The target is a nonstructural protein, or possibly one domain of it: MIYFIYAIYDRISGTYTEPHLEYNDGCAQRWFESILNGSKFRHSDFDLIQLGEYNVNTGALVPLKQKEVIMVGADNG

The starting binder is a nanobody: QVQLVESGGGSVQAGGSLRLSCAASGRTDSIYVMAWFRQAPGKERENVAVIRWKEDVPYYAESVKGRFTISRDNAKNTVYLQMNSLKPEDTAVYYCAARKSRFGRFFRPEAYDYWGQGTQVTVSS

The predicted pose of the binder on its target:
Amino acid sequence: MIYFIYAIYDRISGTYTEPHLEYNDGCAQRWFESILNGSKFRHSDFDLIQLGEYNVNTGALVPLKQKEVIMVGADNG
Amino acid sequence: QVQLVESGGGSVQAGGSLRLSCAASGRTDSIYVMAWFRQAPGKERENVAVIRWKEDVPYYAESVKGRFTISRDNAKNTVYLQMNSLKPEDTAVYYCAARKSRFGRFFRPEAYDYWGQGTQVTVSS
Repeated sequence: MIYFIYAIYDRISGTYTEPHLEYNDGCAQRWFESILNGSKFRHSDFDLIQLGEYNVNTGALVPLKQKEVIMVGADNG
Repeated sequence: QVQLVESGGGSVQAGGSLRLSCAASGRTDSIYVMAWFRQAPGKERENVAVIRWKEDVPYYAESVKGRFTISRDNAKNTVYLQMNSLKPEDTAVYYCAARKSRFGRFFRPEAYDYWGQGTQVTVSS
């Protein structure tokens, strides 16, 4: 079974959150929006990024060759 | 219902510069992301740069970082690609693309709803 490894990139600080495993992009989208909705920061400062994959059967951790931008934060929707 | 028209392509020697333009028309009010892609003969279409339209925030492929700059002119609904320090490896047809959703894998061509016809860039030694 493969989980995807996500993080939220904060363009203001230039840093990523701790990695967060989600089953797929839709689950990661819900997580991203939940975090942003509980925050007092502007949503447009943040991106949802996939860093890699994690195989729960083997323990293999595989980074993407290039990080993927999955969703961009927006202040009005 | 969005039309994209690229211009500014041409031939240049290695080390030179070119500036591409992409004019958007039609129903452009809900575009979240615009991008440049390129395709060399026999290769798959690849991302060059992405810009968050409203926030004016650029993202670059590693192969062009420091050499290319994506920018926008909201009043003209136009995105630009300034290409400096050009190399023969940059030779390709360059395509402009637009996305009306903030959700998608924006470095992949499958995320984009609208495409231009492309403009040829040729860089000679």

The site centers on target residues Q66 to A74, a strand with loop on either end, with D25, Q29, S44, D47, Q50 and R11 nearby. The nanobody's CDR3 runs along the strand, making backbone hydrogen bonds from R102, G104 and F106, while CDR2 reaches target D47 through R52 and Y59. Residues are numbered sequentially along each chain, with no antibody scheme. All structures and outcomes here are computed, and none has been measured.

Every mutation is in the binder, and each design is compared with the working design, the best one so far.

What does F106->M do in CDR3? Predicted affinity falls, and the starting design stays. F106 rests its ring on target V69, M71 and V72. Methionine is also hydrophobic but slimmer and more flexible, so it may cover that patch less well in this setting, though the mutant has no reliable pose to confirm it.

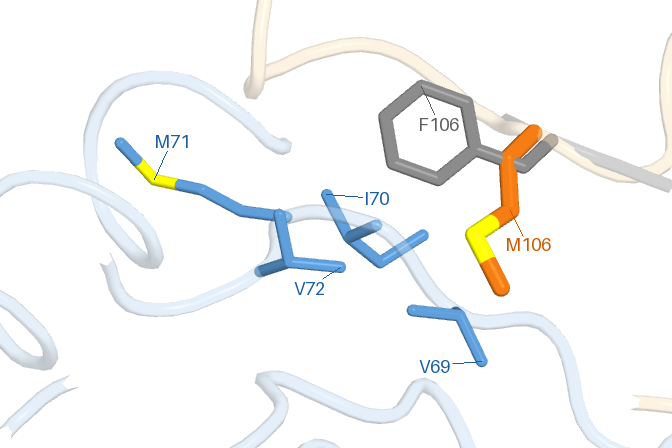
F106->M beside target V69, I70, M71 and V72, with the old side chain in gray, the new one in orange and target residues in blue. The close-ups each come from a single predicted structure, whose polar contacts are dashed; the discussion ignores those that don't recur across predictions.

How does E55->H fare in CDR2? It is expected to enhance affinity, and it becomes the working design. Glutamate only leans on target S44, whereas histidine hydrogen-bonds to it and also lies against target R11. Elsewhere, binder Y59 gains contact with target I49, and binder R108 loses its salt bridge to target E68. The closer fit around S44 plausibly contributes to the gain.

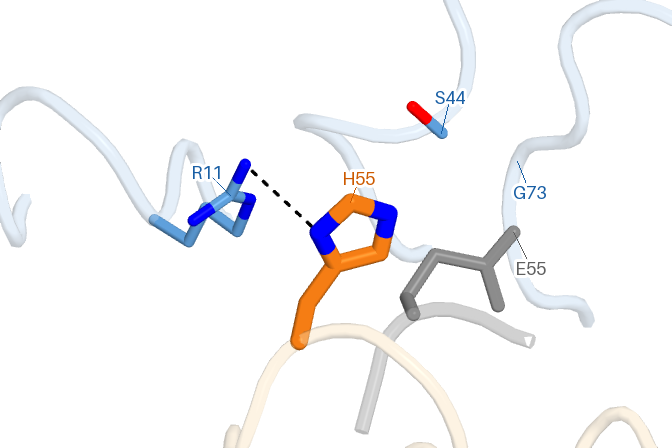
E55->H with target R11, S44 and G73.

What about R105->K + F106->M + F107->Y, three neighbors in CDR3? This design ranks lower. Lysine keeps arginine's salt bridge to target D25 and hydrogen bond to Q50 but lets go of I70. Methionine retains the contacts of F106, and tyrosine adds one with target K67. Binder Y32 and Y60 lose their contacts with target V72 and Q66, respectively, but no single change clearly explains the drop.

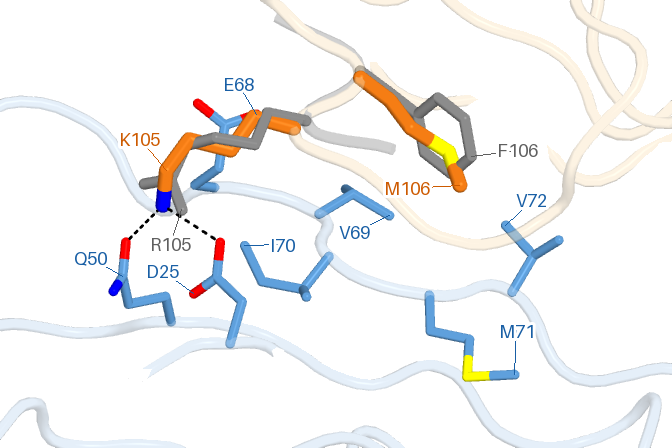
R105->K + F106->M with target D25, Q50 and the stretch from E68 to V72.

What happens with F107->Y alone? Predicted affinity falls sharply, and no dependable pose emerges. F107 lies across target Q66, E68 and V69, and tyrosine adds only a hydroxyl, which may be awkward to accommodate there. A simple clash seems unlikely, since the previous design holds a pose with the same tyrosine.

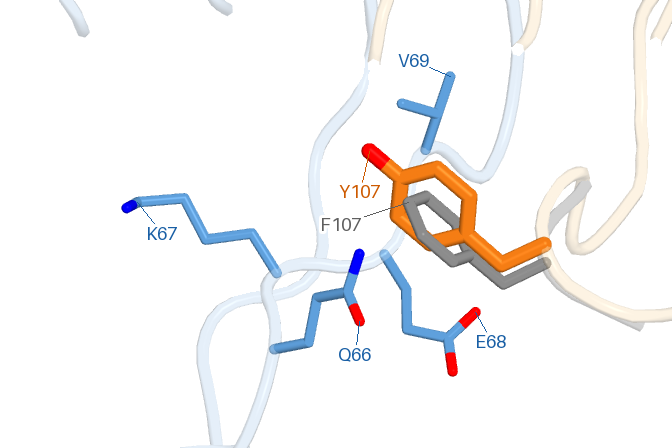
F107->Y with target Q66, K67, E68 and V69.

How does V57->I + R105->K + F106->M compare? It is expected to reduce affinity. In CDR2, valine touches target Y9 and R11, while the larger isoleucine touches only R11. K105 again gives up target I70, and M106 keeps the contacts of the ring it replaces. Binder V33, R52 and Y59 each lose some packing while R102 and F103 gain some, leaving the cause unclear.

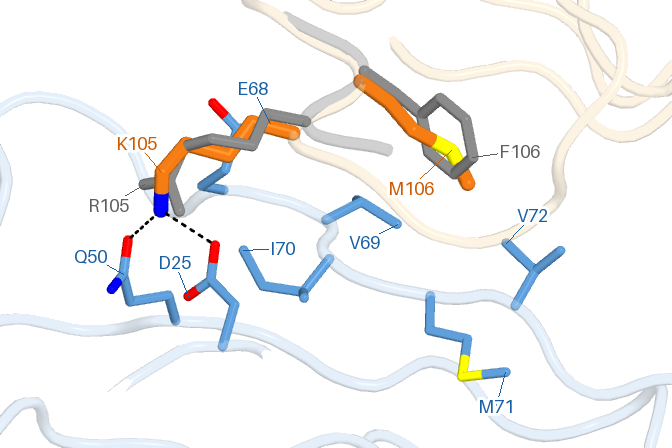
R105->K + F106->M near target D25, Q50, V69, I70, M71 and V72.

Where does Y32->K + G104->L + R105->G + F107->L lead? It ranks far lower, with no trustworthy pose. Y32 in CDR1 loses the ring that touches target V72, and R105 loses the charge that pairs with target D25. G104, whose backbone bonds to target I70, acquires a bulky side chain, and F107 becomes smaller. Any of these could contribute.

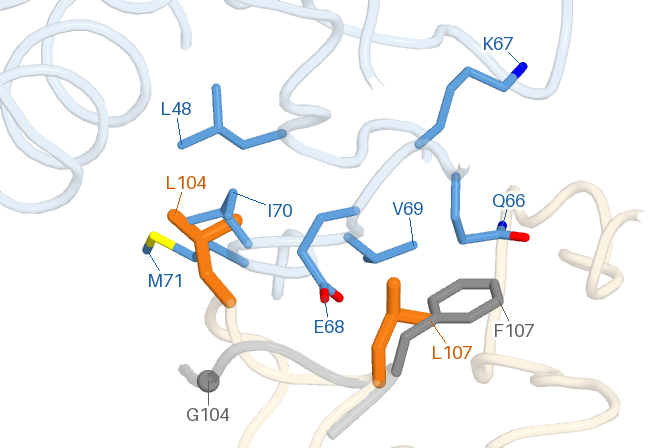
G104->L + F107->L laid onto the earlier design's pose, with target L48 and Q66 through M71.

Does R52->K + F103->Y + G104->L + F106->Y change the picture? Predicted affinity drops steeply, and the binder's placement is uncertain. R52 forms a salt bridge with target D47 and hydrogen-bonds to the backbone of S44 and G73. Lysine keeps the charge but lacks arginine's broad, branched hydrogen-bonding tip. The design also enlarges G104 and adds hydroxyls to two rings that touch target M71, so the blame cannot be assigned.

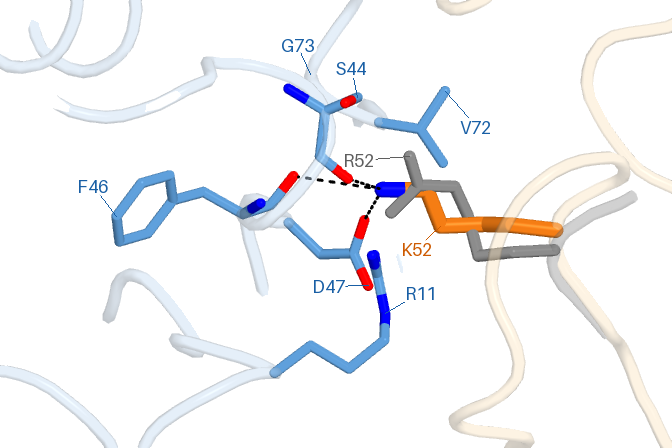
R52->K with target R11, S44, F46, D47, V72 and G73.

What is the effect of R108->G at the edge of the CDR3 interface? The design ranks lower. Both arginine and glycine merely graze target E68, so contacts do not explain the result. Glycine may loosen the loop, or the lost positive charge may matter near this acidic residue.

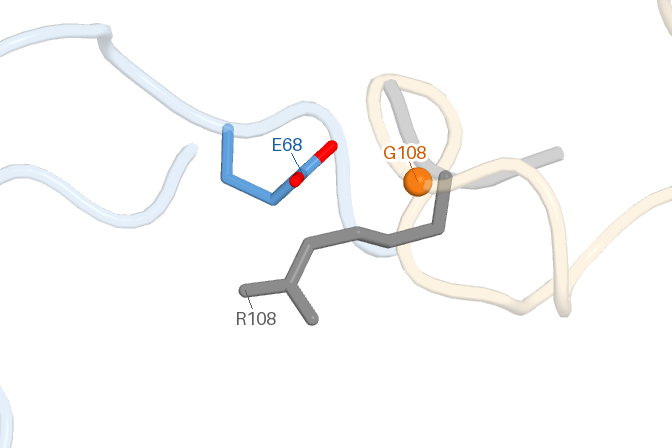
R108->G beside target E68.

How does the target respond to R52->S + H55->Q + F107->D? This is expected to reduce affinity greatly, and no pose is convincing. Serine is uncharged and probably too short to replace R52 at target D47, while glutamine displaces the histidine that bonds to target S44. Aspartate puts a negative charge where F107 lies against target E68, which could be repulsive.

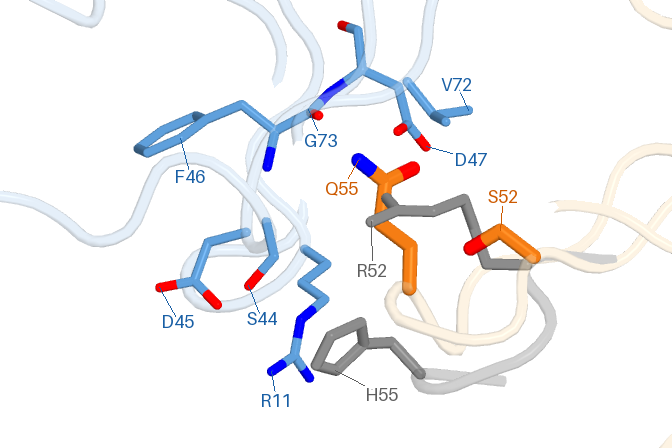
R52->S + H55->Q laid onto the earlier design's pose, with target R11, S44, D47, V72 and G73.

What comes of the all-aromatic set R52->Y + Y59->F + F103->W + F107->Y? It ranks far lower and has no settled pose. Target D47 stands to lose both the charge of binder R52 and the hydroxyl of Y59. Tryptophan needs more room than F103 has been using at target Q29 and M71, and F107->Y is already costly on its own.

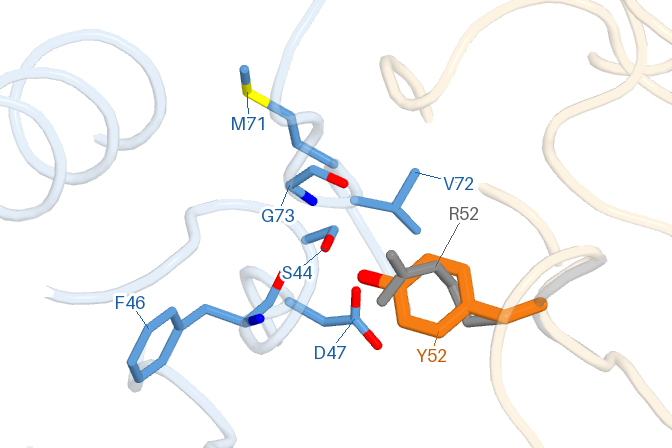
R52->Y laid onto the earlier design's pose, with target S44, F46, D47, M71, V72 and G73.

And Y32->F + F103->G + F107->D? Predicted affinity falls a long way, with no reliable pose. Y32 gives up only a hydroxyl near target V72. The other two mutations strip away the rings covering target Q29, M71, E68 and V69, and they are the likelier culprits, though neither is tested alone.

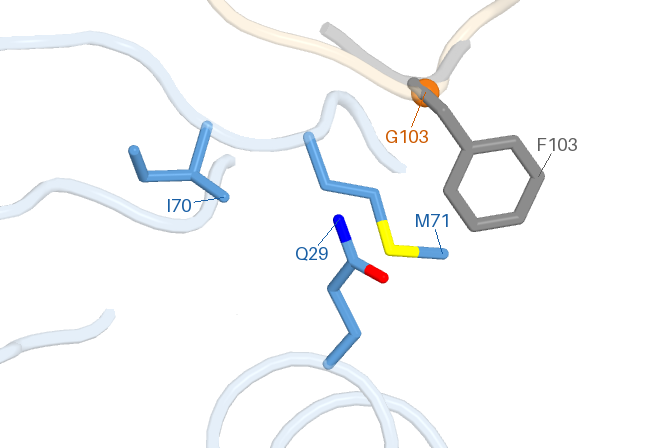
F103->G laid onto the earlier design's pose, with target Q29, I70 and M71.

What does R105->K do by itself? Predicted affinity is essentially unchanged, so the working design keeps arginine. Lysine preserves the salt bridge to target D25, the hydrogen bond to Q50 and the packing on E68, and loses the contact with I70. This suggests that a long, positively charged side chain is what counts, and either residue supplies one.

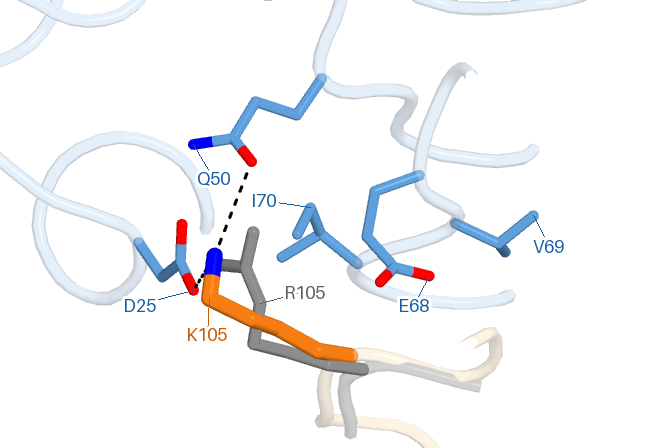
R105->K with target D25, Q50, E68, V69 and I70.

How does R52->N + G104->R + F107->V turn out? It ranks much lower, and its pose is unresolved. Asparagine cannot form the salt bridge from R52 to target D47, and valine offers less surface than F107 to target E68 and V69. Arginine at 104 may crowd the spot where the binder's backbone meets target I70.

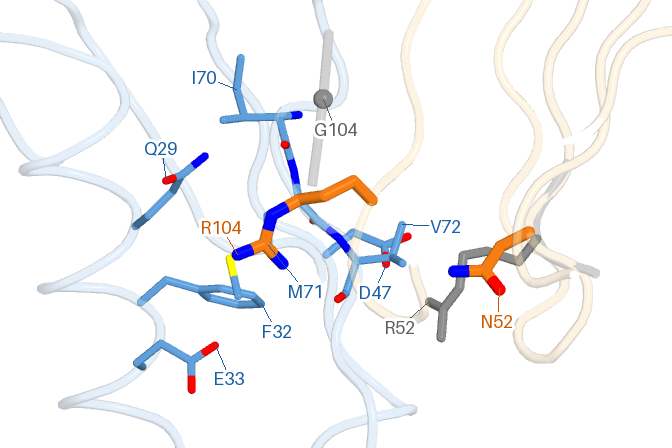
R52->N + G104->R laid onto the earlier design's pose, with target Q29, E33, D47, I70, M71 and V72.

What follows from R52->W + G104->E + F106->Y? A large fall in predicted affinity, again without a credible pose. Tryptophan removes the charge facing target D47, glutamate adds bulk and charge beside target I70, and tyrosine brings a hydroxyl to the hydrophobic patch of target V69, M71 and V72. Their separate effects are unknown.

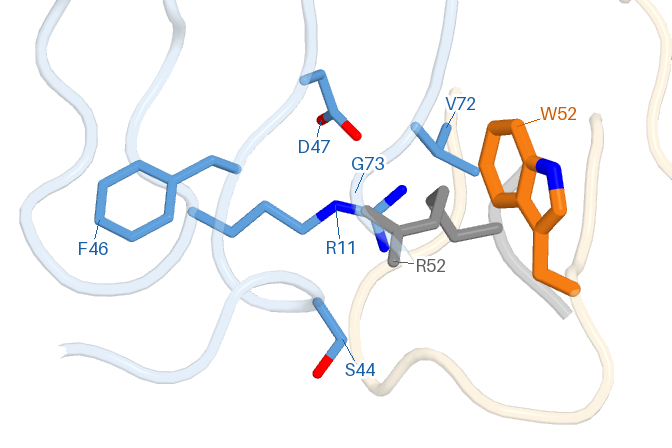
R52->W with target R11, S44, F46, D47, V72 and G73.

Where does V33->L + R105->K + F106->M land? Predicted affinity rises, and all three mutations enter the working design. K105 holds target D25 and Q50, while M106 keeps its backbone bonds but packs only on target V69. In CDR1, V33 touches target V72, yet leucine makes no lasting target contact. Binder R102 gains contact with target A74 and another hydrogen bond to V72.

The same CDR3 pair ranks lower alongside V57->I, which hints that L33 helps, perhaps by supporting the loops from within. The contacts do not establish this.

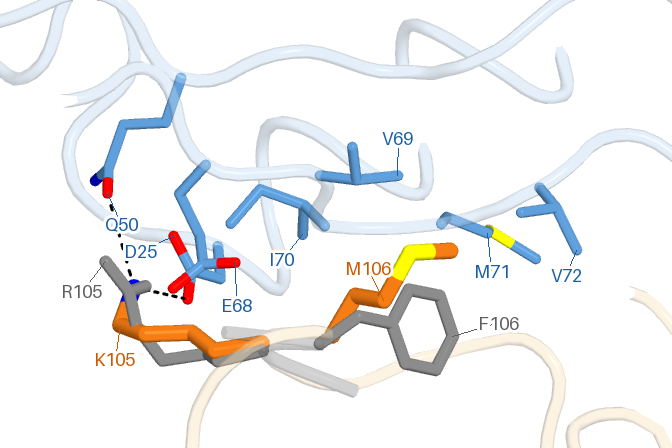
R105->K + F106->M against target D25, Q50, E68, V69, I70, M71 and V72.

What does Y32->K + H55->E + V57->I + R108->A bring? It ranks higher and becomes the working design, with position 55 back to glutamate. Y32 only brushes target A74, and lysine makes no persistent contact. H55 has by now no hydrogen bond to target S44, and glutamate just skims that residue. I57 packs on target R11 as valine does, and position 108 stays marginal to target E68.

Two salt bridges also disappear, from binder R52 to target D47 and from binder R102 to target E33. The contacts therefore do not explain the gain, and no one mutation can take the credit.

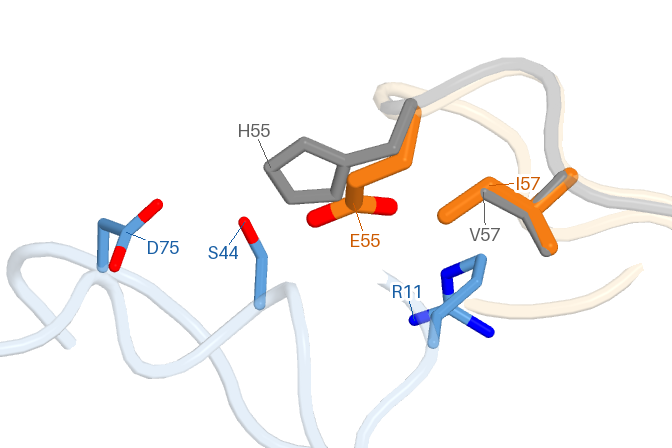
H55->E + V57->I with target R11, S44 and D75.

How does Y59->E + F103->T + F107->M perform? It is expected to reduce affinity severely, and no firm pose is found. Glutamate replaces a hydrogen-bond donor to target D47 with a like charge. Threonine is probably too small for the surface F103 now covers, spanning target D25, G26, Q29, I70 and M71. Methionine removes the ring from target E68 and V69.

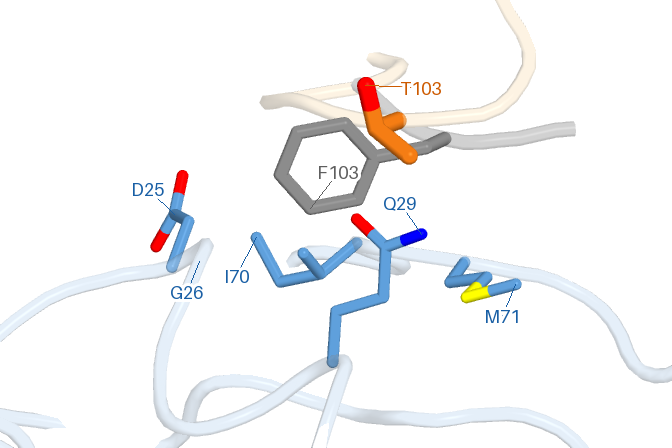
F103->T with target D25, G26, Q29, I70 and M71.

What about R102->K + G104->N + F107->H? This design ranks far lower, with its pose in doubt, and is not kept. R102 packs along target M71, V72 and A74 and hydrogen-bonds to the backbone of V72, an arrangement lysine may not reproduce. Asparagine adds a side chain next to target I70, and histidine puts a smaller, more polar ring by target V69.

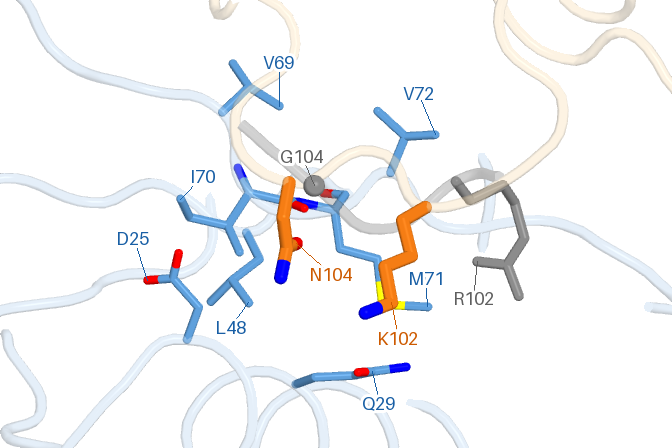
R102->K + G104->N laid onto the earlier design's pose, with target D25, Q29, L48 and V69 through V72.

The best design overall carries Y32->K + V33->L + V57->I + R105->K + F106->M + R108->A. It ranks far above the start, and its interface is predicted with confidence.

Its sequence is: QVQLVESGGGSVQAGGSLRLSCAASGRTDSIKLMAWFRQAPGKERENVAVIRWKEDIPYYAESVKGRFTISRDNAKNTVYLQMNSLKPEDTAVYYCAARKSRFGKMFAPEAYDYWGQGTQVTVSS

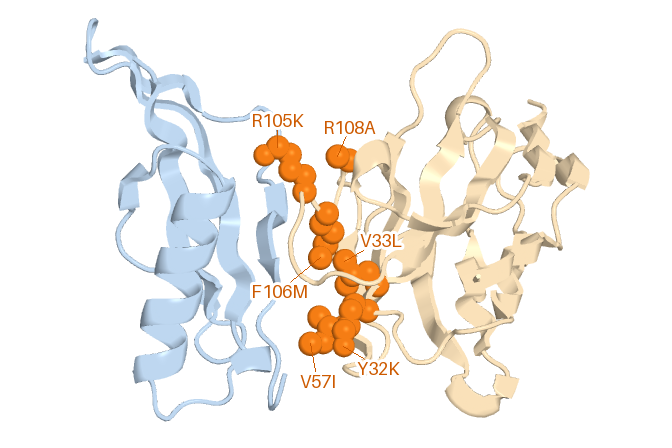
The whole final complex, with the target in pale blue, the binder in pale orange and the side chains that differ from the start as orange spheres.

The predictions favor a binder whose CDR3 hydrogen-bonds along the target's backbone from E68 to V72. On the binder, that goes with arginine at 102, glycine at 104 and phenylalanine at 103 and 107, the two rings covering target Q29 and M71 on one side and E68 and V69 on the other. Position 105 takes lysine or arginine to meet target D25 and Q50. Position 106 suits a hydrophobic side chain over target V69, with methionine favored only in some combinations.

In CDR2, the predictions favor R52 for its hydrogen bonds to the target backbone at S44 and G73, and Y59 for its hydrogen bond to target D47. Binder positions 32, 33, 55, 57 and 108 leave more room for change, although their effects depend on context.

The changes to avoid are replacing R52, adding a side chain at 104, exchanging the rings at 103 or 107, and bringing negative charge up to target D47 or E68. Most of these warnings come from designs with several mutations. The one at 107 is also tested alone, where even an added hydroxyl is predicted to be very costly.